Engineer: The target is phosphopantetheine adenylyltransferase from the TACK group of archaea: MATVILGGTFEELHGGHVKLLIEAINLGDRILIGLTSDSFARSTKRRDIIKYEKRKENLVNLLKSIRKASGKHIEIFKIDDPYGPAIELEDIDIIVVSTETYPRAKEINEIRVLKGLKPLAIYVINLVETKEGEKISSTHVRVEKYDSWGRRLS

The starting design is a nanobody: QVQLVESGGGLVQAGGSLRLSCAASGFTSSIVGYGWYRQAPGKEREFVAAIRRSGGSTYYADSVKGRFTISRDNAKNTVYLQMNSLKPEDTAVYYCAVLASSRSNPYGYDIYWGQGTQVTVSS

This is the structural model for those sequences.
Amino acid sequence: MATVILGGTFEELHGGHVKLLIEAINLGDRILIGLTSDSFARSTKRRDIIKYEKRKENLVNLLKSIRKASGKHIEIFKIDDPYGPAIELEDIDIIVVSTETYPRAKEINEIRVLKGLKPLAIYVINLVETKEGEKISSTHVRVEKYDSWGRRLS
Amino acid sequence: QVQLVESGGGLVQAGGSLRLSCAASGFTSSIVGYGWYRQAPGKEREFVAAIRRSGGSTYYADSVKGRFTISRDNAKNTVYLQMNSLKPEDTAVYYCAVLASSRSNPYGYDIYWGQGTQVTVSS
Repeated sequence: MATVILGGTFEELHGGHVKLLIEAINLGDRILIGLTSDSFARSTKRRDIIKYEKRKENLVNLLKSIRKASGKHIEIFKIDDPYGPAIELEDIDIIVVSTETYPRAKEINEIRVLKGLKPLAIYVINLVETKEGEKISSTHVRVEKYDSWGRRLS
Repeated sequence: QVQLVESGGGLVQAGGSLRLSCAASGFTSSIVGYGWYRQAPGKEREFVAAIRRSGGSTYYADSVKGRFTISRDNAKNTVYLQMNSLKPEDTAVYYCAVLASSRSNPYGYDIYWGQGTQVTVSS
């Protein structure tokens, strides 16, 4: 029984988002999804962006279409920063990221350990895009696990 | 040989200030960040503040946010904790912590603890 966290803007949903969500759902019983606020998403994208409420509506509809999501506890949080609840909540086990966002997961684990929280297992998905802009390569799935200690008295 | 040397503790009146220092030496792997923790009598050690070596991002426990400021000097491998508006509940032994990359596991960390310095806040 694991708690999985992932995040993103989820502006224009495509097959890469579907794969990311399905992998997260397969990995745990409680799924926490950080959905970027309009102001934060605009600052990182540097362009107009679909409003949060519409992006959330689209994400919820997508989740309803995923049969394996039935019976899972799924929560969507608005986030205003790249770390969200990932650096605050003790009871998270796994973070799901793409190869592009993997460095963020490492930063989260540094912060977590510095704060006395256990590091997260990092599940990395390579979102290989075609000319049509979507594809998932399952051959690039990588799981990084860390022990909850690293303390040594010298 | 790894050494952490804490200083700056003592007795202070409520509302007063103290500045803790911790100088780190003897590391053979990369320091990733610094932290301060505290332990009051009969309680578990609790997180107080942290700062990343790279970029200098800071993080605080809610109980000290706005009153305490963590900083570091990367050239001296030294971390500081400026404690203002001190309260009797801040009374504890304060420990510096150093997070370093594990030499044997590129995805792991080692955490090193100082011996602690006493902070006592009188009412």

How does it sit?

Analyst: All structures and effects on binding here are computed predictions, not measurements. Numbering is sequential along each chain, not an antibody scheme. The nanobody covers a target helix, with its Phe47, Ala50 and Leu99 around target Leu114. Binder Arg52 forms a salt bridge with target Glu110, and binder Tyr37 hydrogen-bonds to the backbone at the helix end.

Engineer: Each variant is compared with the parent, the best design so far, and edits always name binder residues. What about Ile51→Gln with Arg52→Ile?

Analyst: In CDR2, Ile51 grazes target Leu114, while Arg52 has its salt bridge and lies against target Ile111. The variant is a poorer predicted binder, with no reliable placement on the target. Losing the charge pair may matter, but the edits can't be separated.

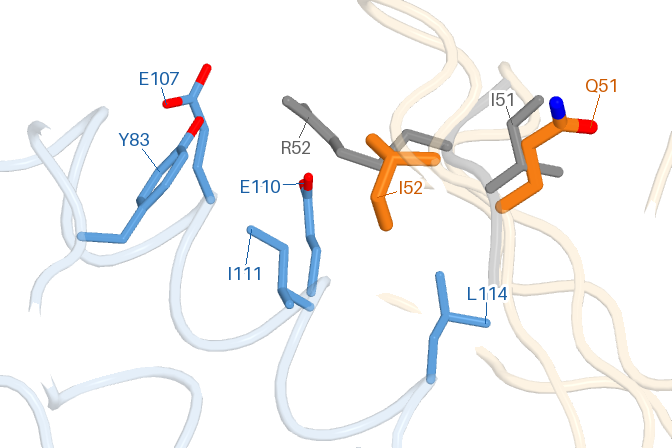
Ile51→Gln and Arg52→Ile near target Glu110, Ile111 and Leu114, with old side chains gray, new ones orange and target residues blue. Only one of the repeated predictions is pictured each time, with dashes for its possible hydrogen bonds; the text counts only contacts that most of the models share.

Engineer: And Val32→Lys with Ile111→Trp?

Analyst: Val32 in CDR1 touches target Glu110, and the binder's Ile111 in CDR3 has no consistent contact. The modelled interaction gets stronger, so this becomes the parent. Lys32 still touches Glu110, and Trp111 reaches target Val113 and Leu114, though binder Tyr59 loses target Ile87. Either the positive charge or the added nonpolar surface could contribute.

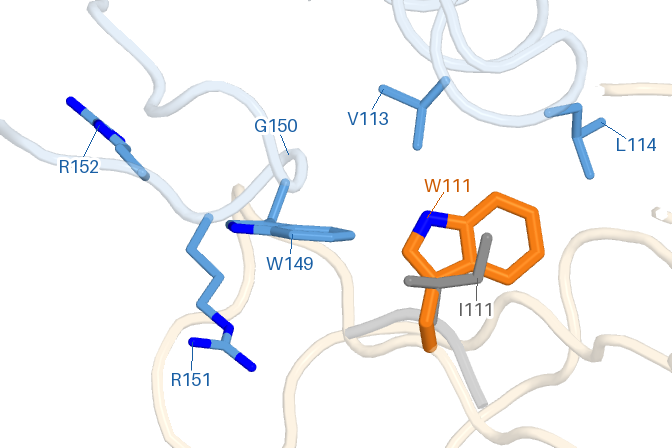
Ile111→Trp beside target Val113, Leu114 and Trp149.

Engineer: What does Tyr59→Asp do?

Analyst: This CDR2 ring rests against target Ile111 and Lys115. The edit is expected to reduce affinity sharply, and no dependable pose emerges. A short, charged side chain is probably ill suited to covering isoleucine and the hydrocarbon stem of lysine.

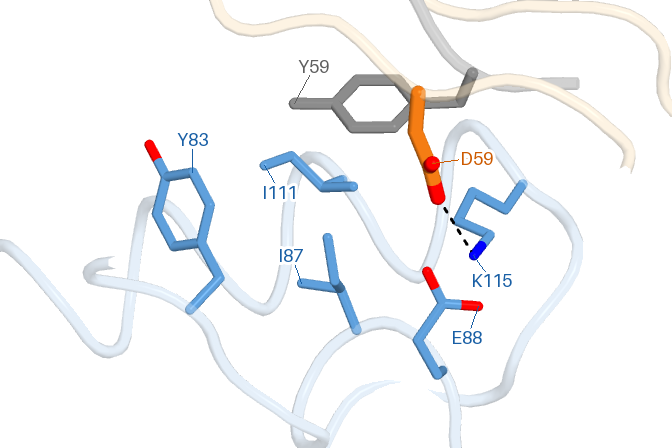
Tyr59→Asp near target Ile111 and Lys115.

Engineer: And Tyr59→Met?

Analyst: It replaces the same ring over target Ile111 and Lys115, and is expected to hurt. Methionine keeps both contacts and adds Leu114. Elsewhere, binder Arg52 gains target Glu107, while binder Tyr37 stops resting on target Gly116. Being nonpolar seems insufficient here; a flat, rigid ring may fit better.

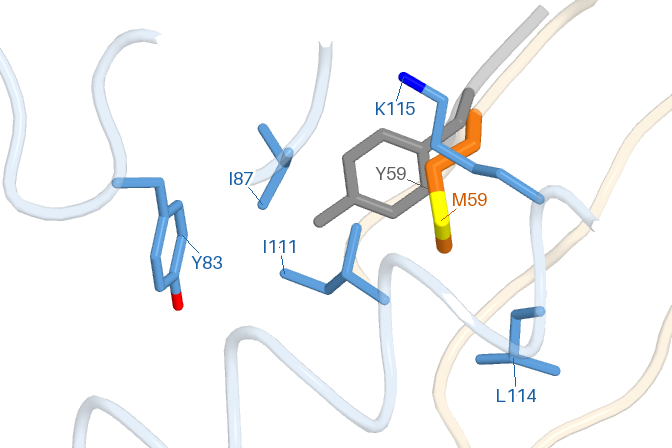
Tyr59→Met beside target Ile111, Leu114 and Lys115.

Engineer: How about Tyr34→Leu?

Analyst: Tyr34 in CDR1 only brushes target Leu114. The variant is a better predicted binder and becomes the parent. Leucine makes just as little contact, so the interface offers no direct explanation.

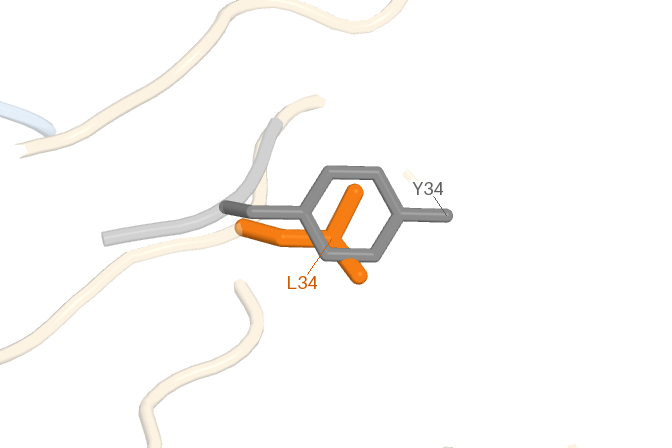
Tyr34→Leu, with no target residue close enough to draw.

Engineer: What if we take Trp111→Ile?

Analyst: In this parent, Trp111 contacts target Val113, Leu114 and Trp149, and hydrogen-bonds to the Trp149 backbone. The modelled interaction gets weaker. Isoleucine still reaches Val113 and Trp149, but loses Leu114 and the hydrogen bond. This isolates a benefit of tryptophan, probably from its broad ring and its NH donor.

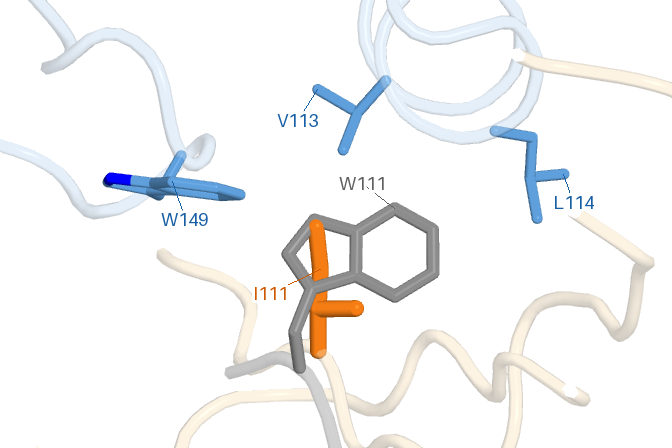
Trp111→Ile near target Val113, Leu114 and Trp149.

Engineer: What about Gly108→Phe with Tyr109→Arg?

Analyst: Both are in CDR3. Gly108 skims target Gly150 and Arg152, while Tyr109 lies against target Glu110 and Gly150, sharing a backbone hydrogen bond with the latter. The pair is expected to hurt badly, and the nanobody has no trustworthy pose. Crowding at 108, losing the ring at 109, or both could be responsible.

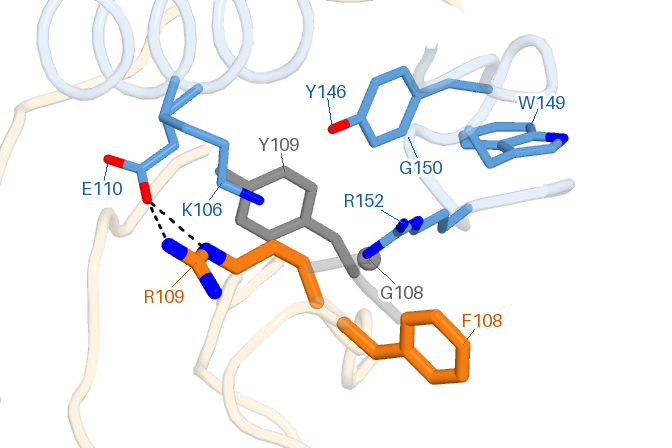
Gly108→Phe and Tyr109→Arg near target Glu110, Gly150 and Arg152.

Engineer: And Asn105→Ser?

Analyst: Asn105 in CDR3 leans on target Arg152 and hydrogen-bonds to its backbone. Predicted affinity is about unchanged, so the parent stays. Serine hardly reaches Arg152. Binder Tyr107 gains target Glu144, and binder Tyr37 stops resting on target Gly116. The asparagine's bond may be dispensable, or its loss may be offset.

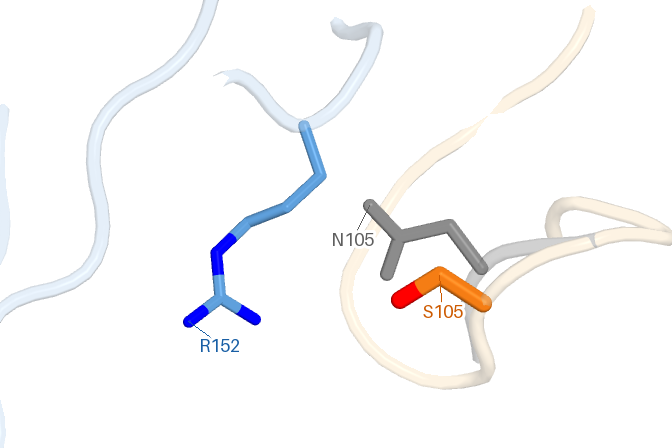
Asn105→Ser beside target Arg152.

Engineer: How does Leu34→Tyr with Tyr109→Gln fare?

Analyst: Leu34 grazes target Leu114, and Tyr109 contacts target Glu110 and Gly150. This is a much poorer predicted binder. Tyr34 remains marginal, Gln109 only skims target Glu110, Trp149, Gly150 and Arg151, and binder Phe47 loses Leu114. Undoing the earlier gain at 34 and removing the ring at 109 probably both cost something.

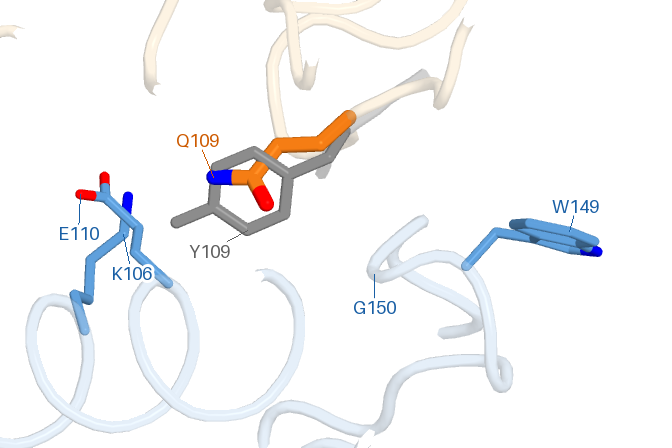
Tyr109→Gln near target Glu110, Trp149 and Gly150.

Engineer: What about Tyr109→Glu alone?

Analyst: It removes the ring against target Glu110 and Gly150, and is expected to reduce affinity. The new carboxylate sits close to Glu110, and the binder's framework Trp113 loses target Trp149. Repulsion between like charges likely adds to the lost packing.

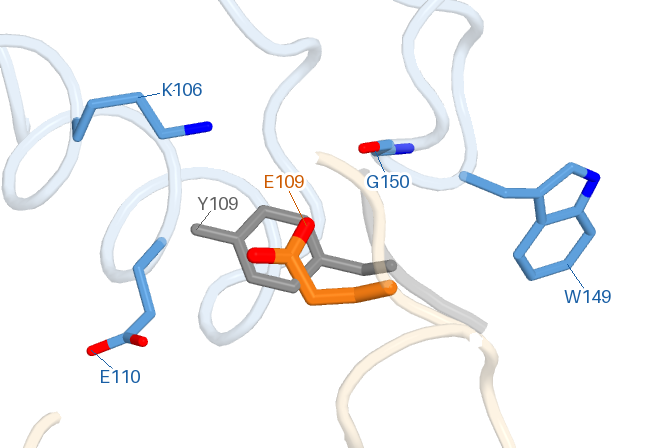
Tyr109→Glu near target Glu110 and Gly150.

Engineer: And Arg52→Pro?

Analyst: Arg52 pairs with target Glu110 and lies along target Ile111 and Leu114. The modelled interaction gets far weaker, with no reliable docking position. Like isoleucine earlier, proline lacks arginine's charge and reach, and it may also distort the CDR2 backbone.

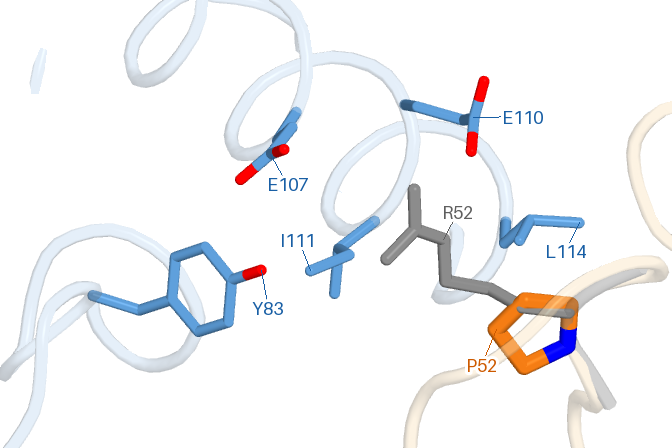
Arg52→Pro, laid onto the parent's pose, near target Glu110, Ile111 and Leu114.

Engineer: What does Leu99→Ile do?

Analyst: Leu99 in CDR3 nestles against target Val113 and Leu114. The swap is expected to reduce affinity greatly. Isoleucine keeps both contacts, but binder Trp111 loses Leu114. Branching nearer the backbone may disturb this cluster, although the contacts hardly explain so large an effect.

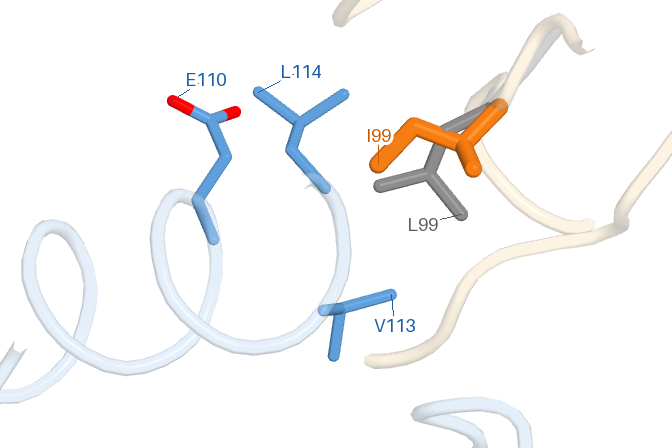
Leu99→Ile beside target Val113 and Leu114.

Engineer: How about Tyr109→Asn?

Analyst: Again the starting point is the ring on target Glu110 and Gly150, with its backbone bond. The variant is a poorer predicted binder. Asparagine only brushes target Gly150 and Arg151, and the bond is gone. Since a neutral replacement also suffers, the ring itself probably matters, perhaps by holding the loop in position.

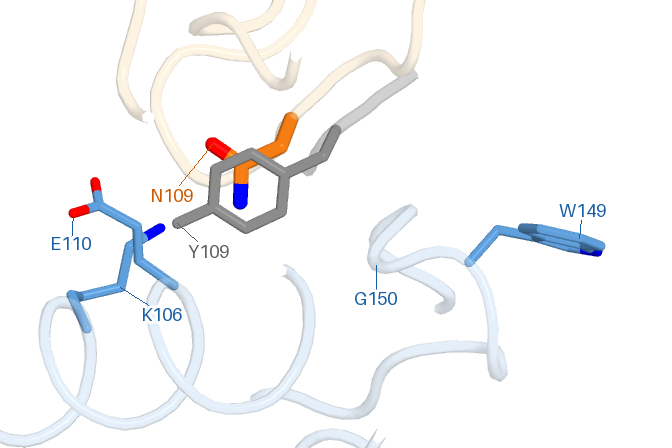
Tyr109→Asn near target Glu110 and Gly150.

Engineer: And Lys32→Arg?

Analyst: Lys32 touches target Glu110. The modelled interaction stays about as strong, and the parent is kept. Arginine retains the contact and adds a salt bridge. That may bring little because binder Arg52 already pairs with this glutamate.

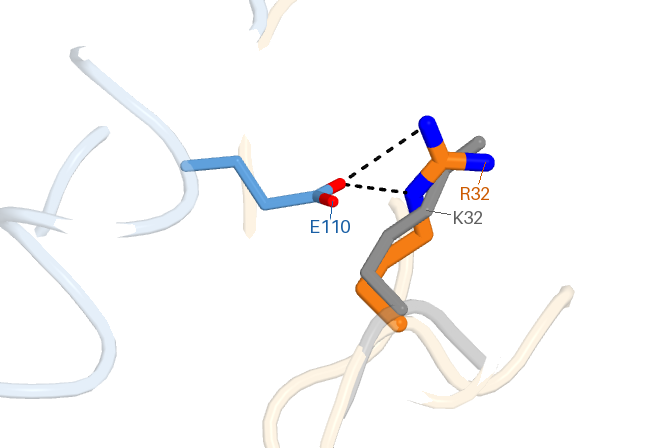
Lys32→Arg beside target Glu110.

Engineer: What about Tyr107→Gly?

Analyst: In the parent, this CDR3 tyrosine rests on target Arg152. The edit is expected to enhance affinity greatly, and it is carried forward. The Gly107 backbone hydrogen-bonds to target Lys106. Binder Arg52 gains a hydrogen bond to target Tyr83, and binder Asn105 gains contact with target Arg151, while binder Tyr37 no longer rests on target Gly116. Less bulk and more backbone freedom plausibly let the loop settle into a better fit.

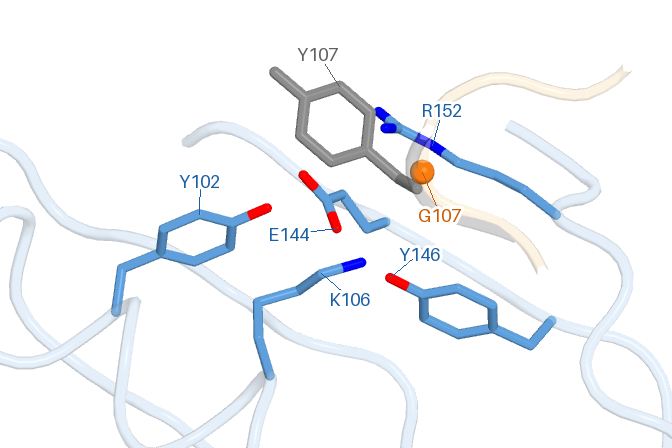
Tyr107→Gly near target Lys106, Tyr146 and Arg152.

Engineer: Which design is best overall?

Analyst: That last variant, which carries Val32→Lys, Tyr34→Leu, Tyr107→Gly and Ile111→Trp. It is a far better predicted binder than the start, with a confidently modelled interface.

Its sequence is: QVQLVESGGGLVQAGGSLRLSCAASGFTSSIKGLGWYRQAPGKEREFVAAIRRSGGSTYYADSVKGRFTISRDNAKNTVYLQMNSLKPEDTAVYYCAVLASSRSNPGGYDWYWGQGTQVTVSS

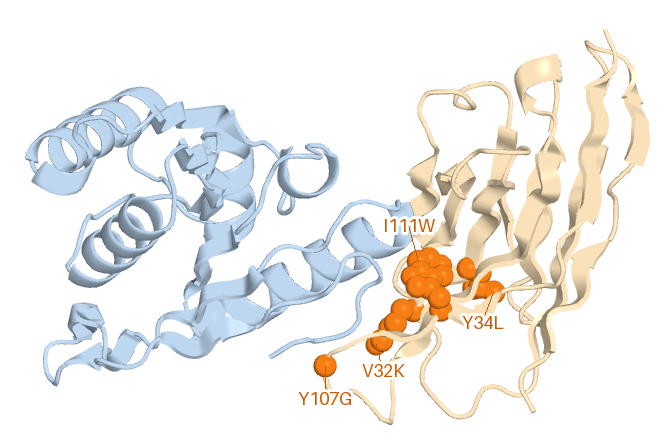
The final complex, with the target pale blue, the binder pale orange and side chains that differ from the start as orange spheres.

Engineer: So what does this target want from a binder?

Analyst: The predictions favor a closely fitted nonpolar cover over target Val113 and Leu114. Leucine at binder position 99 and tryptophan at 111 supply it, and the tryptophan also bonds to the target Trp149 backbone. Binder Phe47, Ala50 and Tyr37 surround this patch, though none was varied.

They also favor arginine at binder position 52 for target Glu110, tyrosine at 59 over target Ile111 and Lys115, and tyrosine at 109 against target Glu110 and Gly150. Glycine at 107 bonds through its backbone to target Lys106, and leucine is preferred to tyrosine at 34 for unclear reasons. Lysine or arginine serves at 32, and asparagine or serine at 105.

The predictions argue against isoleucine at 99 or 111, proline at 52 and restoring tyrosine at 107. They also disfavor trading away the rings at 59 and 109, whether for the acidic or the neutral side chains tried.